# Mutating a nanobody at its interface with Imm1

The starting design is a 126-residue nanobody that sits with its second binding loop, CDR2, across strands of the immunity protein Imm1, while CDR1 and CDR3 add contacts of their own. All structures and binding outcomes here are computer predictions, with no measurement behind them.

Target sequence: MANVEAYYKNGAGATMLSSAADVDALVDAVLAEPFENSVIALYSNDRPQTEQGYPDHELRIALYAEAKVGGIRYAGSDRTARGVWYVPGAVSERDEPFYYYQGHDEGWPQDSEVSIEQVRQAIRQFVEDNGARPSGPEWAEWPENVA

Starting binder sequence: QVQLQESGGGLVQAGGSLRLSCAASERIDDDYVMGWFRQGPGKEREFAAAINMFNLVKYYADSVKGRFTISRDNDKNTVYLQMNSLKPDDTAVYYCAATVLNPTLKVDEVEEYDYWGQGTQVTVSS

Folding the sequences together gives this model.
Amino acid sequence: MANVEAYYKNGAGATMLSSAADVDALVDAVLAEPFENSVIALYSNDRPQTEQGYPDHELRIALYAEAKVGGIRYAGSDRTARGVWYVPGAVSERDEPFYYYQGHDEGWPQDSEVSIEQVRQAIRQFVEDNGARPSGPEWAEWPENVA
Amino acid sequence: QVQLQESGGGLVQAGGSLRLSCAASERIDDDYVMGWFRQGPGKEREFAAAINMFNLVKYYADSVKGRFTISRDNDKNTVYLQMNSLKPDDTAVYYCAATVLNPTLKVDEVEEYDYWGQGTQVTVSS
Repeated sequence: MANVEAYYKNGAGATMLSSAADVDALVDAVLAEPFENSVIALYSNDRPQTEQGYPDHELRIALYAEAKVGGIRYAGSDRTARGVWYVPGAVSERDEPFYYYQGHDEGWPQDSEVSIEQVRQAIRQFVEDNGARPSGPEWAEWPENVA
Repeated sequence: QVQLQESGGGLVQAGGSLRLSCAASERIDDDYVMGWFRQGPGKEREFAAAINMFNLVKYYADSVKGRFTISRDNDKNTVYLQMNSLKPDDTAVYYCAATVLNPTLKVDEVEEYDYWGQGTQVTVSS
């Protein structure tokens, strides 16, 4: 089982994931949090680290319980390149789709709204594939103009 | 040891624009946060903006949101702060800062940053 650390709540430390049930429990927990904890950062401990000890990848997830949508982005090495990508989805009804990582707002692309089930599937693949960028969805490059 | 050098400060009229640059002495492309802090006359050094060089997440103080934009060059040795719609209250010495990433880093806290430039003066006149 992959050794995955997830962070979403200031002061709580890492949540450890090793199974599909852990993924569903994490998503349910974050959907129940105040919106200031609406982004999850996930790292596989089975991946290499940079020279400074930082993971060489990140899966980053946004969740908006009231609208029943989320967002999926990935940073780092995929196979052939290093980059920052997201999964395109529906166009948001919000003027700017913002989410919050540990109280800090961050902007996401207008066309980044995906279903909660797509979020669960992406996290499950990430856990199963030792931190690789999930292969199921189509990916686009992260736009330069996102806030 | 990372060394940081700011440039691009100067005098500008209210409503104007200015672009600051911060050059790093070595590659900082995948495991650093780069930030801009400012210190106005008689004030404490305060957060303005930051960029996570790994995942490109950007952070802004409420006082500059919508007016300032942080970005990086393709070589990942330089970050920029584009400052638009400048106000006299934006007058300050602007400092570039950097520190190594971790998942719980508080990007808006001065104490988190290990490396600092010498600062560049921005003066906004009415």

Numbering runs sequentially along each chain, without an antibody scheme. In CDR2, binder Phe54 lies against target Tyr54, Asp56, His57, Ala75 and Gly76, and binder Asn55 hydrogen-bonds to target Glu58 and, through its own backbone, Arg73. In CDR1, binder Asp30 pairs with target Arg82, and binder Asp31 meets target Thr50, Gln52 and Tyr54. CDR3 touches target Tyr7, Tyr43 and Tyr101, among others, and the binder's framework Lys65 forms a salt bridge with target Asp105.

Each candidate carries one binder mutation and is compared with the template, meaning the best design so far.

1. V57P, in CDR2, renders the binder far less sticky toward the target in the prediction. Valine rests against target Arg60 and Glu106, whereas proline only grazes Arg73 and Glu106. Hydrogen bonds from binder Asn55 to target Arg73 and from binder Asp31 to target Gln52 also disappear. Proline restricts the backbone and may distort the loop.

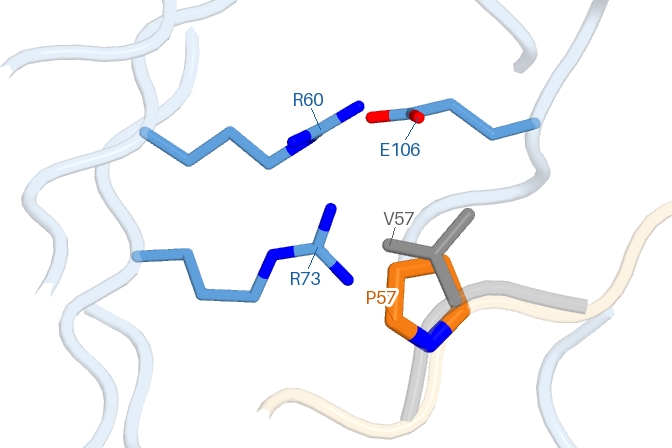
V57P beside target Arg60, Arg73 and Glu106, with the old side chain gray, the new one orange and target residues blue. Throughout, dashed lines are the polar contacts of just the one model drawn; the text goes by what most predictions agree on, which may be fewer bonds.

2. Y59S, in CDR2, seems to leave predicted affinity intact. Tyrosine leans on target His104, while the much shorter serine finds no lasting partner. The ring contact appears dispensable, but removing it brings no advantage, so the template keeps tyrosine.

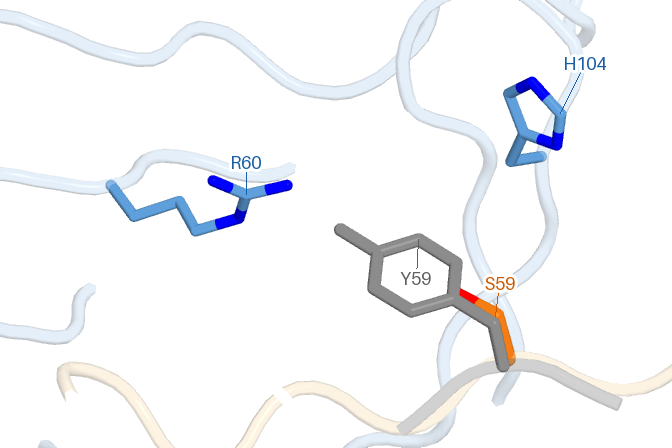
Y59S with target Arg60 and His104.

3. V57E makes no appreciable difference to modelled complex formation and is set aside. Glutamate gives up valine's contact with target Arg60 but forms a salt bridge to Arg73 and a hydrogen bond to the Gly107 backbone. It also brings a negative charge close to target Glu106, and that repulsion may cancel the new attractions.

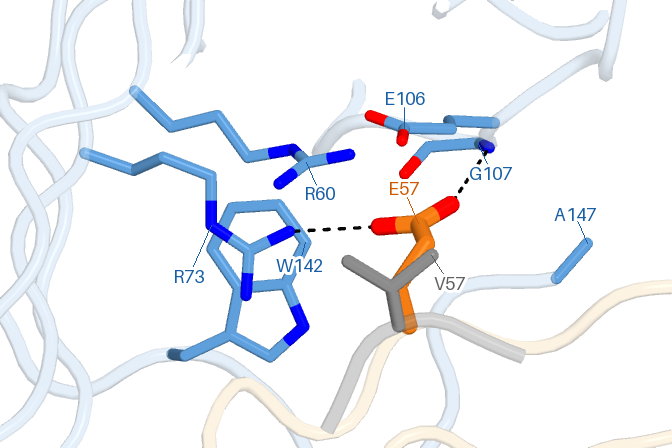
V57E with target Arg60, Arg73, Glu106 and Gly107.

4. F54I is predicted to make the binder much less sticky. Phenylalanine spans target Tyr54, Asp56, His57, Ala75 and Gly76, of which isoleucine reaches only Tyr54. Both side chains are hydrophobic, so the difference probably lies in shape: isoleucine branches near the backbone and covers less of the site.

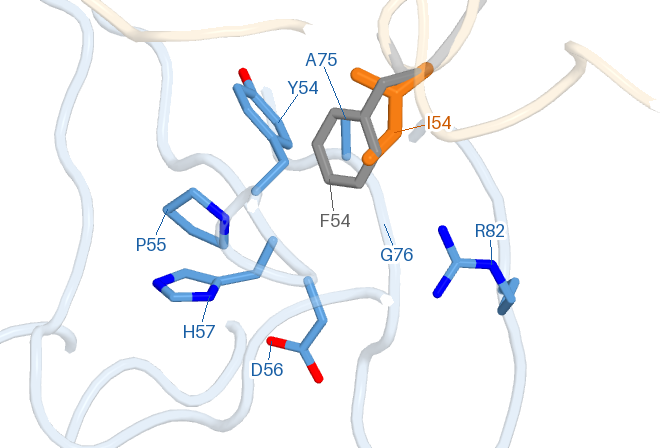
F54I among target Tyr54, Asp56, His57, Ala75 and Gly76.

5. N55K seems to diminish computed affinity sharply. Asparagine hydrogen-bonds to target Glu58 and Arg73, but with lysine the binder cannot be placed reliably. Lysine might suit the glutamate, yet its length and the nearby target Arg60 and Arg73 may count against it.

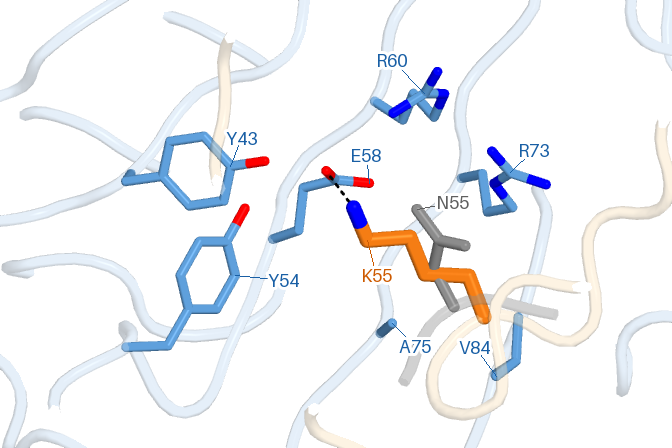
N55K with target Glu58, Arg60 and Arg73.

6. For N55H, the predicted consequence for complex formation is a large loss. Histidine presses against target Glu58 and Arg73 and hydrogen-bonds to Arg60, but both original bonds vanish, and binder Leu56 leaves target Val84. A new hydrogen bond apparently cannot stand in for the old pair.

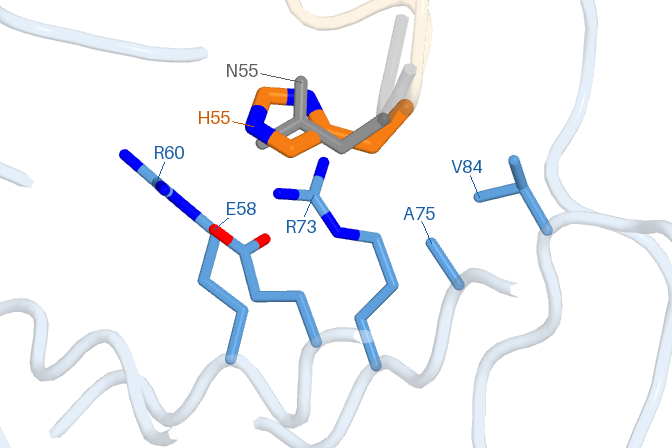
N55H with target Glu58, Arg60, Arg73 and Val84.

7. D30Q leaves the modelled binder about as sticky as before, so the template stands. The salt bridge to target Arg82 becomes a simple contact, and binder Asp31 loses its bond to target Gln52, while binder Lys58 gains one to the backbone of target Val146. Either the charge pair contributes little or these changes balance.

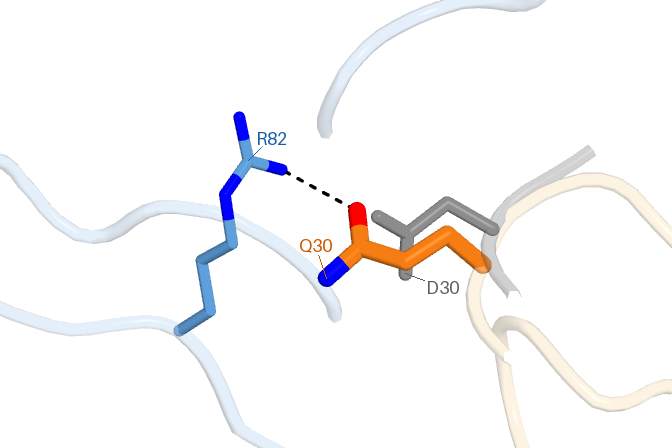
D30Q beside target Arg82.

8. N52R, in CDR2, appears to reduce predicted affinity greatly. Binder Asn52 has no persistent target contact, yet arginine here leaves the complex without a dependable arrangement. The contacts offer no explanation, although a long, charged side chain may simply lack room.

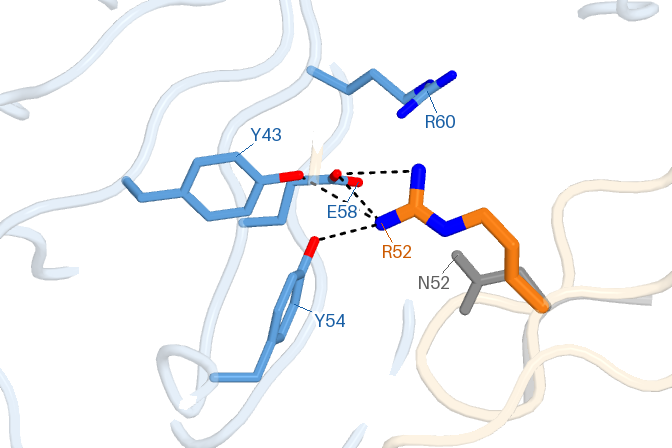
N52R with target Tyr43, Tyr54, Glu58 and Arg60.

9. N55Q brings a large loss in computed complex formation. In place of asparagine's bonds to target Glu58 and Arg73, no trustworthy binding arrangement emerges. Glutamine offers the same amide one carbon farther out, which suggests that reach matters as much as chemical type.

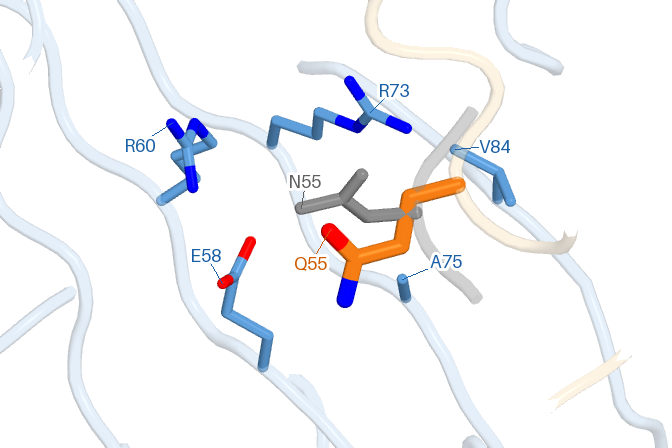
N55Q with target Glu58, Arg73 and Ala75.

10. F54Y renders the binder less sticky in the model. Tyrosine keeps most of the ring's contacts, trades target Gly76 for Arg82, and hydrogen-bonds to the backbone of target Pro55, Asp56 and His57. However, binder Asp31 loses its bond to target Gln52, and binder Thr104 leaves target Tyr7. Accommodating the hydroxyl may cost more than its bonds return.

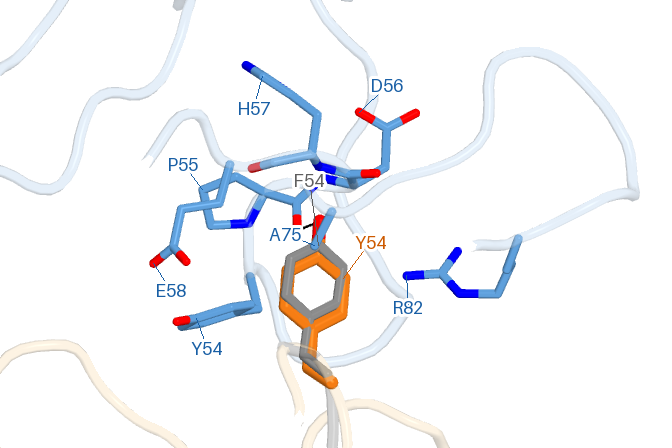
F54Y among target Tyr54, Pro55, Asp56, His57 and Arg82.

11. N55V is expected to diminish affinity severely. Valine keeps the backbone bond to target Arg73 and touches Glu58 and Ala75, but its side chain cannot hydrogen-bond. The next three binder residues also lose contacts with target Val84, Glu106 and Glu144, suggesting a disturbance that spreads along CDR2.

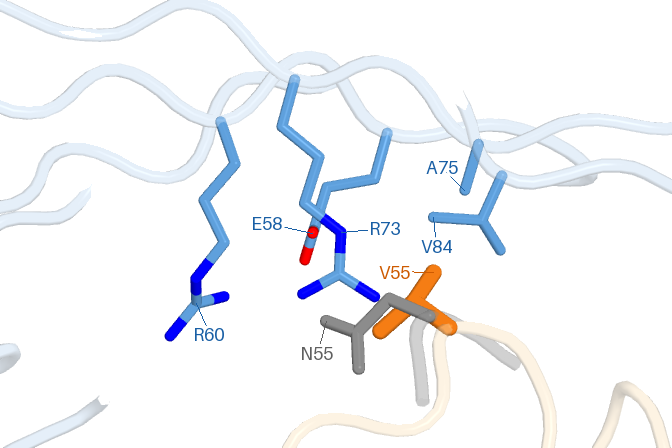
N55V with target Glu58, Arg73, Ala75 and Val84.

12. With N55L, predicted complex formation suffers heavily. Leucine lies against target His57 and Ala75, making neither of asparagine's bonds, and the whole binder shifts. Binder Phe54 finds new partners but leaves target His57, and binder Asp31 loses its bonds to target Thr50 and Gln52. The new position seems a poor exchange.

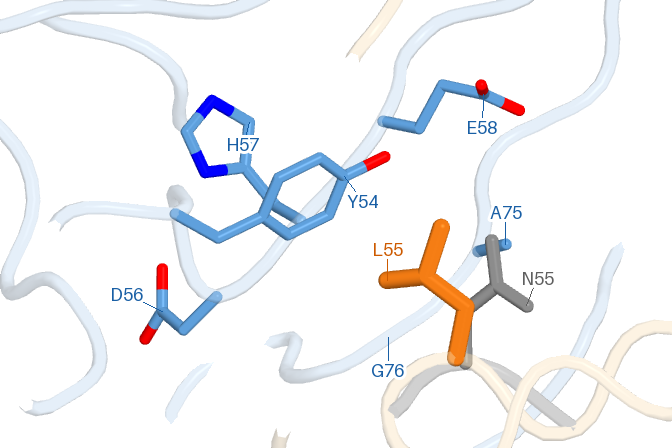
N55L near target His57, Glu58 and Ala75, with the old binder laid onto the new pose.

13. K106Q, in CDR3, is predicted to make the binder stickier toward the target. Lysine merely brushes target Asn10, whereas glutamine hydrogen-bonds to target Gln102. A neutral amide with a partner plausibly serves better than a charge without one. This candidate becomes the template, and Gln106 is carried forward.

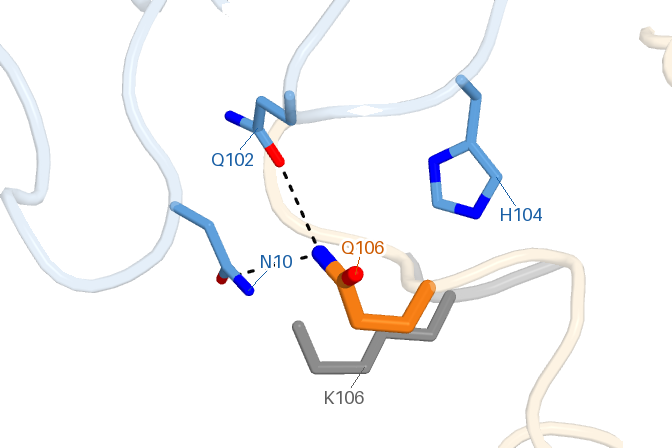
K106Q with target Asn10, Gln102 and His104.

14. N55T seems to lower modelled affinity far below that of the new template. Threonine retains the backbone bond to target Arg73 and touches Ala75, but the bond to Glu58 is gone, and binder Leu56 parts from target Val84. Being small and polar is apparently insufficient here.

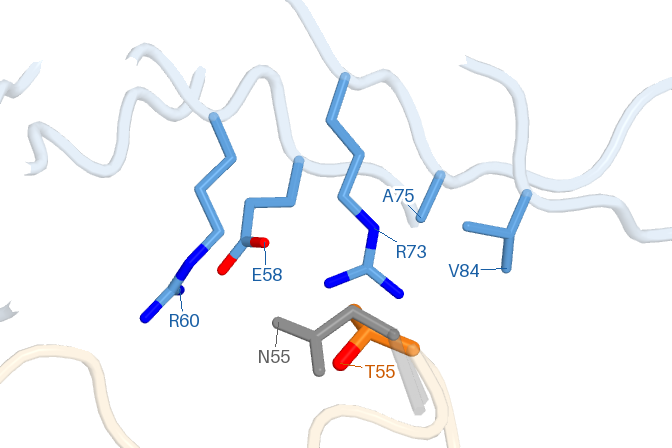
N55T with target Glu58, Arg73, Ala75 and Val84.

15. F54L has little consequence for predicted complex formation, and phenylalanine stays. Leucine holds only target Tyr54 and Ala75, while binder Pro103 gains a contact with that tyrosine and binder Asp31 loses one. An aromatic ring thus seems optional. Reaching target Ala75 may distinguish leucine from isoleucine, though the two are tested on different templates.

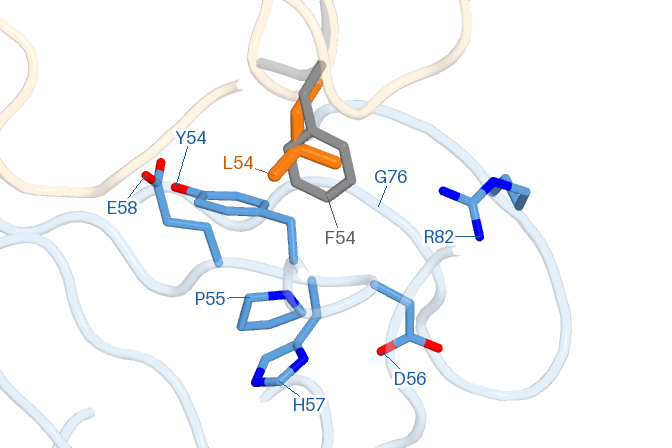
F54L among target Tyr54, Asp56, His57 and Gly76.

16. N55M leaves the binder far less sticky in the calculation. Methionine settles against target Glu58 and Ala75 and preserves the backbone bond to Arg73, but binder Leu56 loses target Val84. Flexibility presumably cannot make up for the missing hydrogen bond to target Glu58.

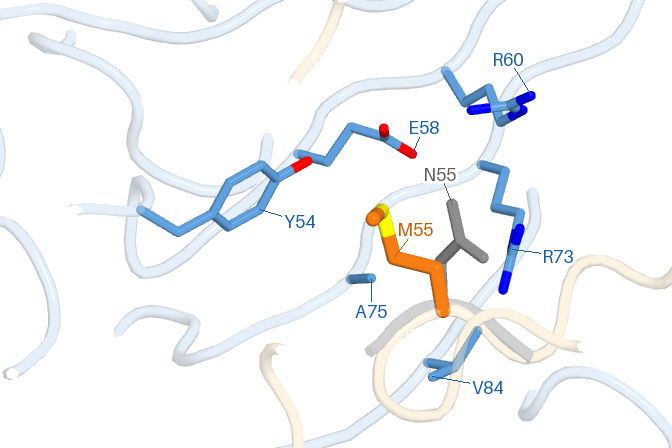
N55M with target Glu58, Arg73, Ala75 and Val84.

17. N55Y appears to cut predicted affinity steeply. Tyrosine touches target Tyr43, Tyr54, His57, Glu58 and Ala75, bonds to the backbone of Pro55 and His57, and keeps the link to Arg73. Yet the bond to target Glu58 is lost, and binder Phe54 leaves target His57 and Ala75. The new ring probably competes with its neighbour for space.

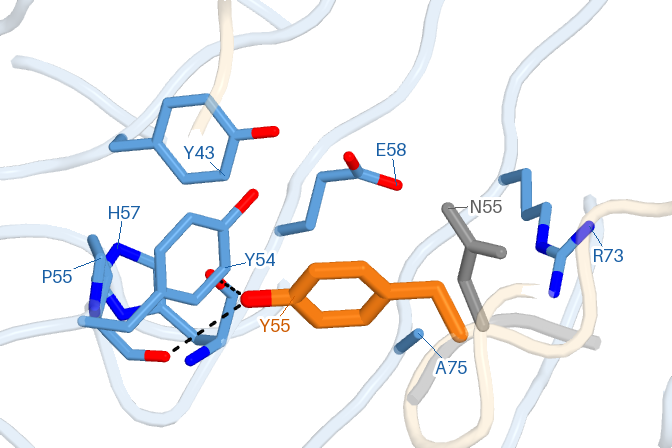
N55Y among target Tyr43, Tyr54, His57, Glu58 and Ala75.

18. For D31Y, the computed consequence for complex formation is a gain, and the mutation is kept. Tyrosine gives up aspartate's hydrogen bond to target Thr50 and contact with Gln52, stays against Thr50 and Tyr54, and both touches and hydrogen-bonds to Arg82. Binder Asn52 and Lys58 gain bonds to target Tyr54 and the Val146 backbone, respectively, while binder Pro103 exchanges target Tyr7, Tyr43 and Tyr101 for Gly53. Aromatic rings pair well with arginine, which may explain the gain, although the wider rearrangement could contribute.

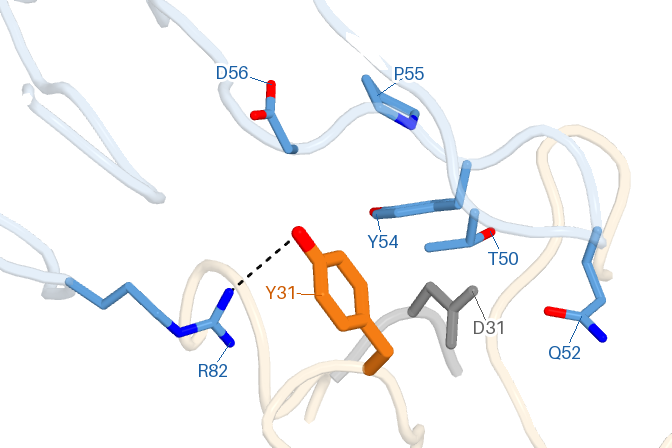
D31Y with target Thr50, Gln52, Tyr54 and Arg82.

The best design overall combines K106Q and D31Y. It is predicted to bind better than the starting design, and its interface is modelled with confidence.

Final binder sequence: QVQLQESGGGLVQAGGSLRLSCAASERIDDYYVMGWFRQGPGKEREFAAAINMFNLVKYYADSVKGRFTISRDNDKNTVYLQMNSLKPDDTAVYYCAATVLNPTLQVDEVEEYDYWGQGTQVTVSS

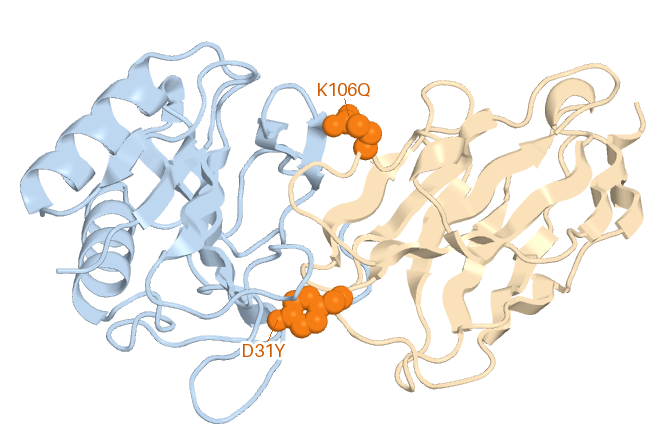
The whole final complex, with the target pale blue, the binder pale orange and the side chains changed by D31Y and K106Q as orange spheres.

Against Imm1, the predictions favor an interface built around CDR2. Binder position 55 calls for asparagine, whose short amide bonds to target Glu58; every replacement tried fares far worse, even those that add contacts. Binder position 54 prefers a nonpolar side chain that reaches both target Tyr54 and Ala75, as phenylalanine and leucine do. Outside CDR2, the predictions favor tyrosine at binder position 31, against target Arg82, and glutamine at 106, although its bond to target Gln102 is not among the final design's steady contacts.

There is some latitude in the binder, which accepts glutamine at 30, glutamate at 57 or serine at 59 with little predicted effect. The changes the predictions disfavor are proline at 57, arginine at 52, isoleucine or, less severely, tyrosine at 54, and the loss of Asn55.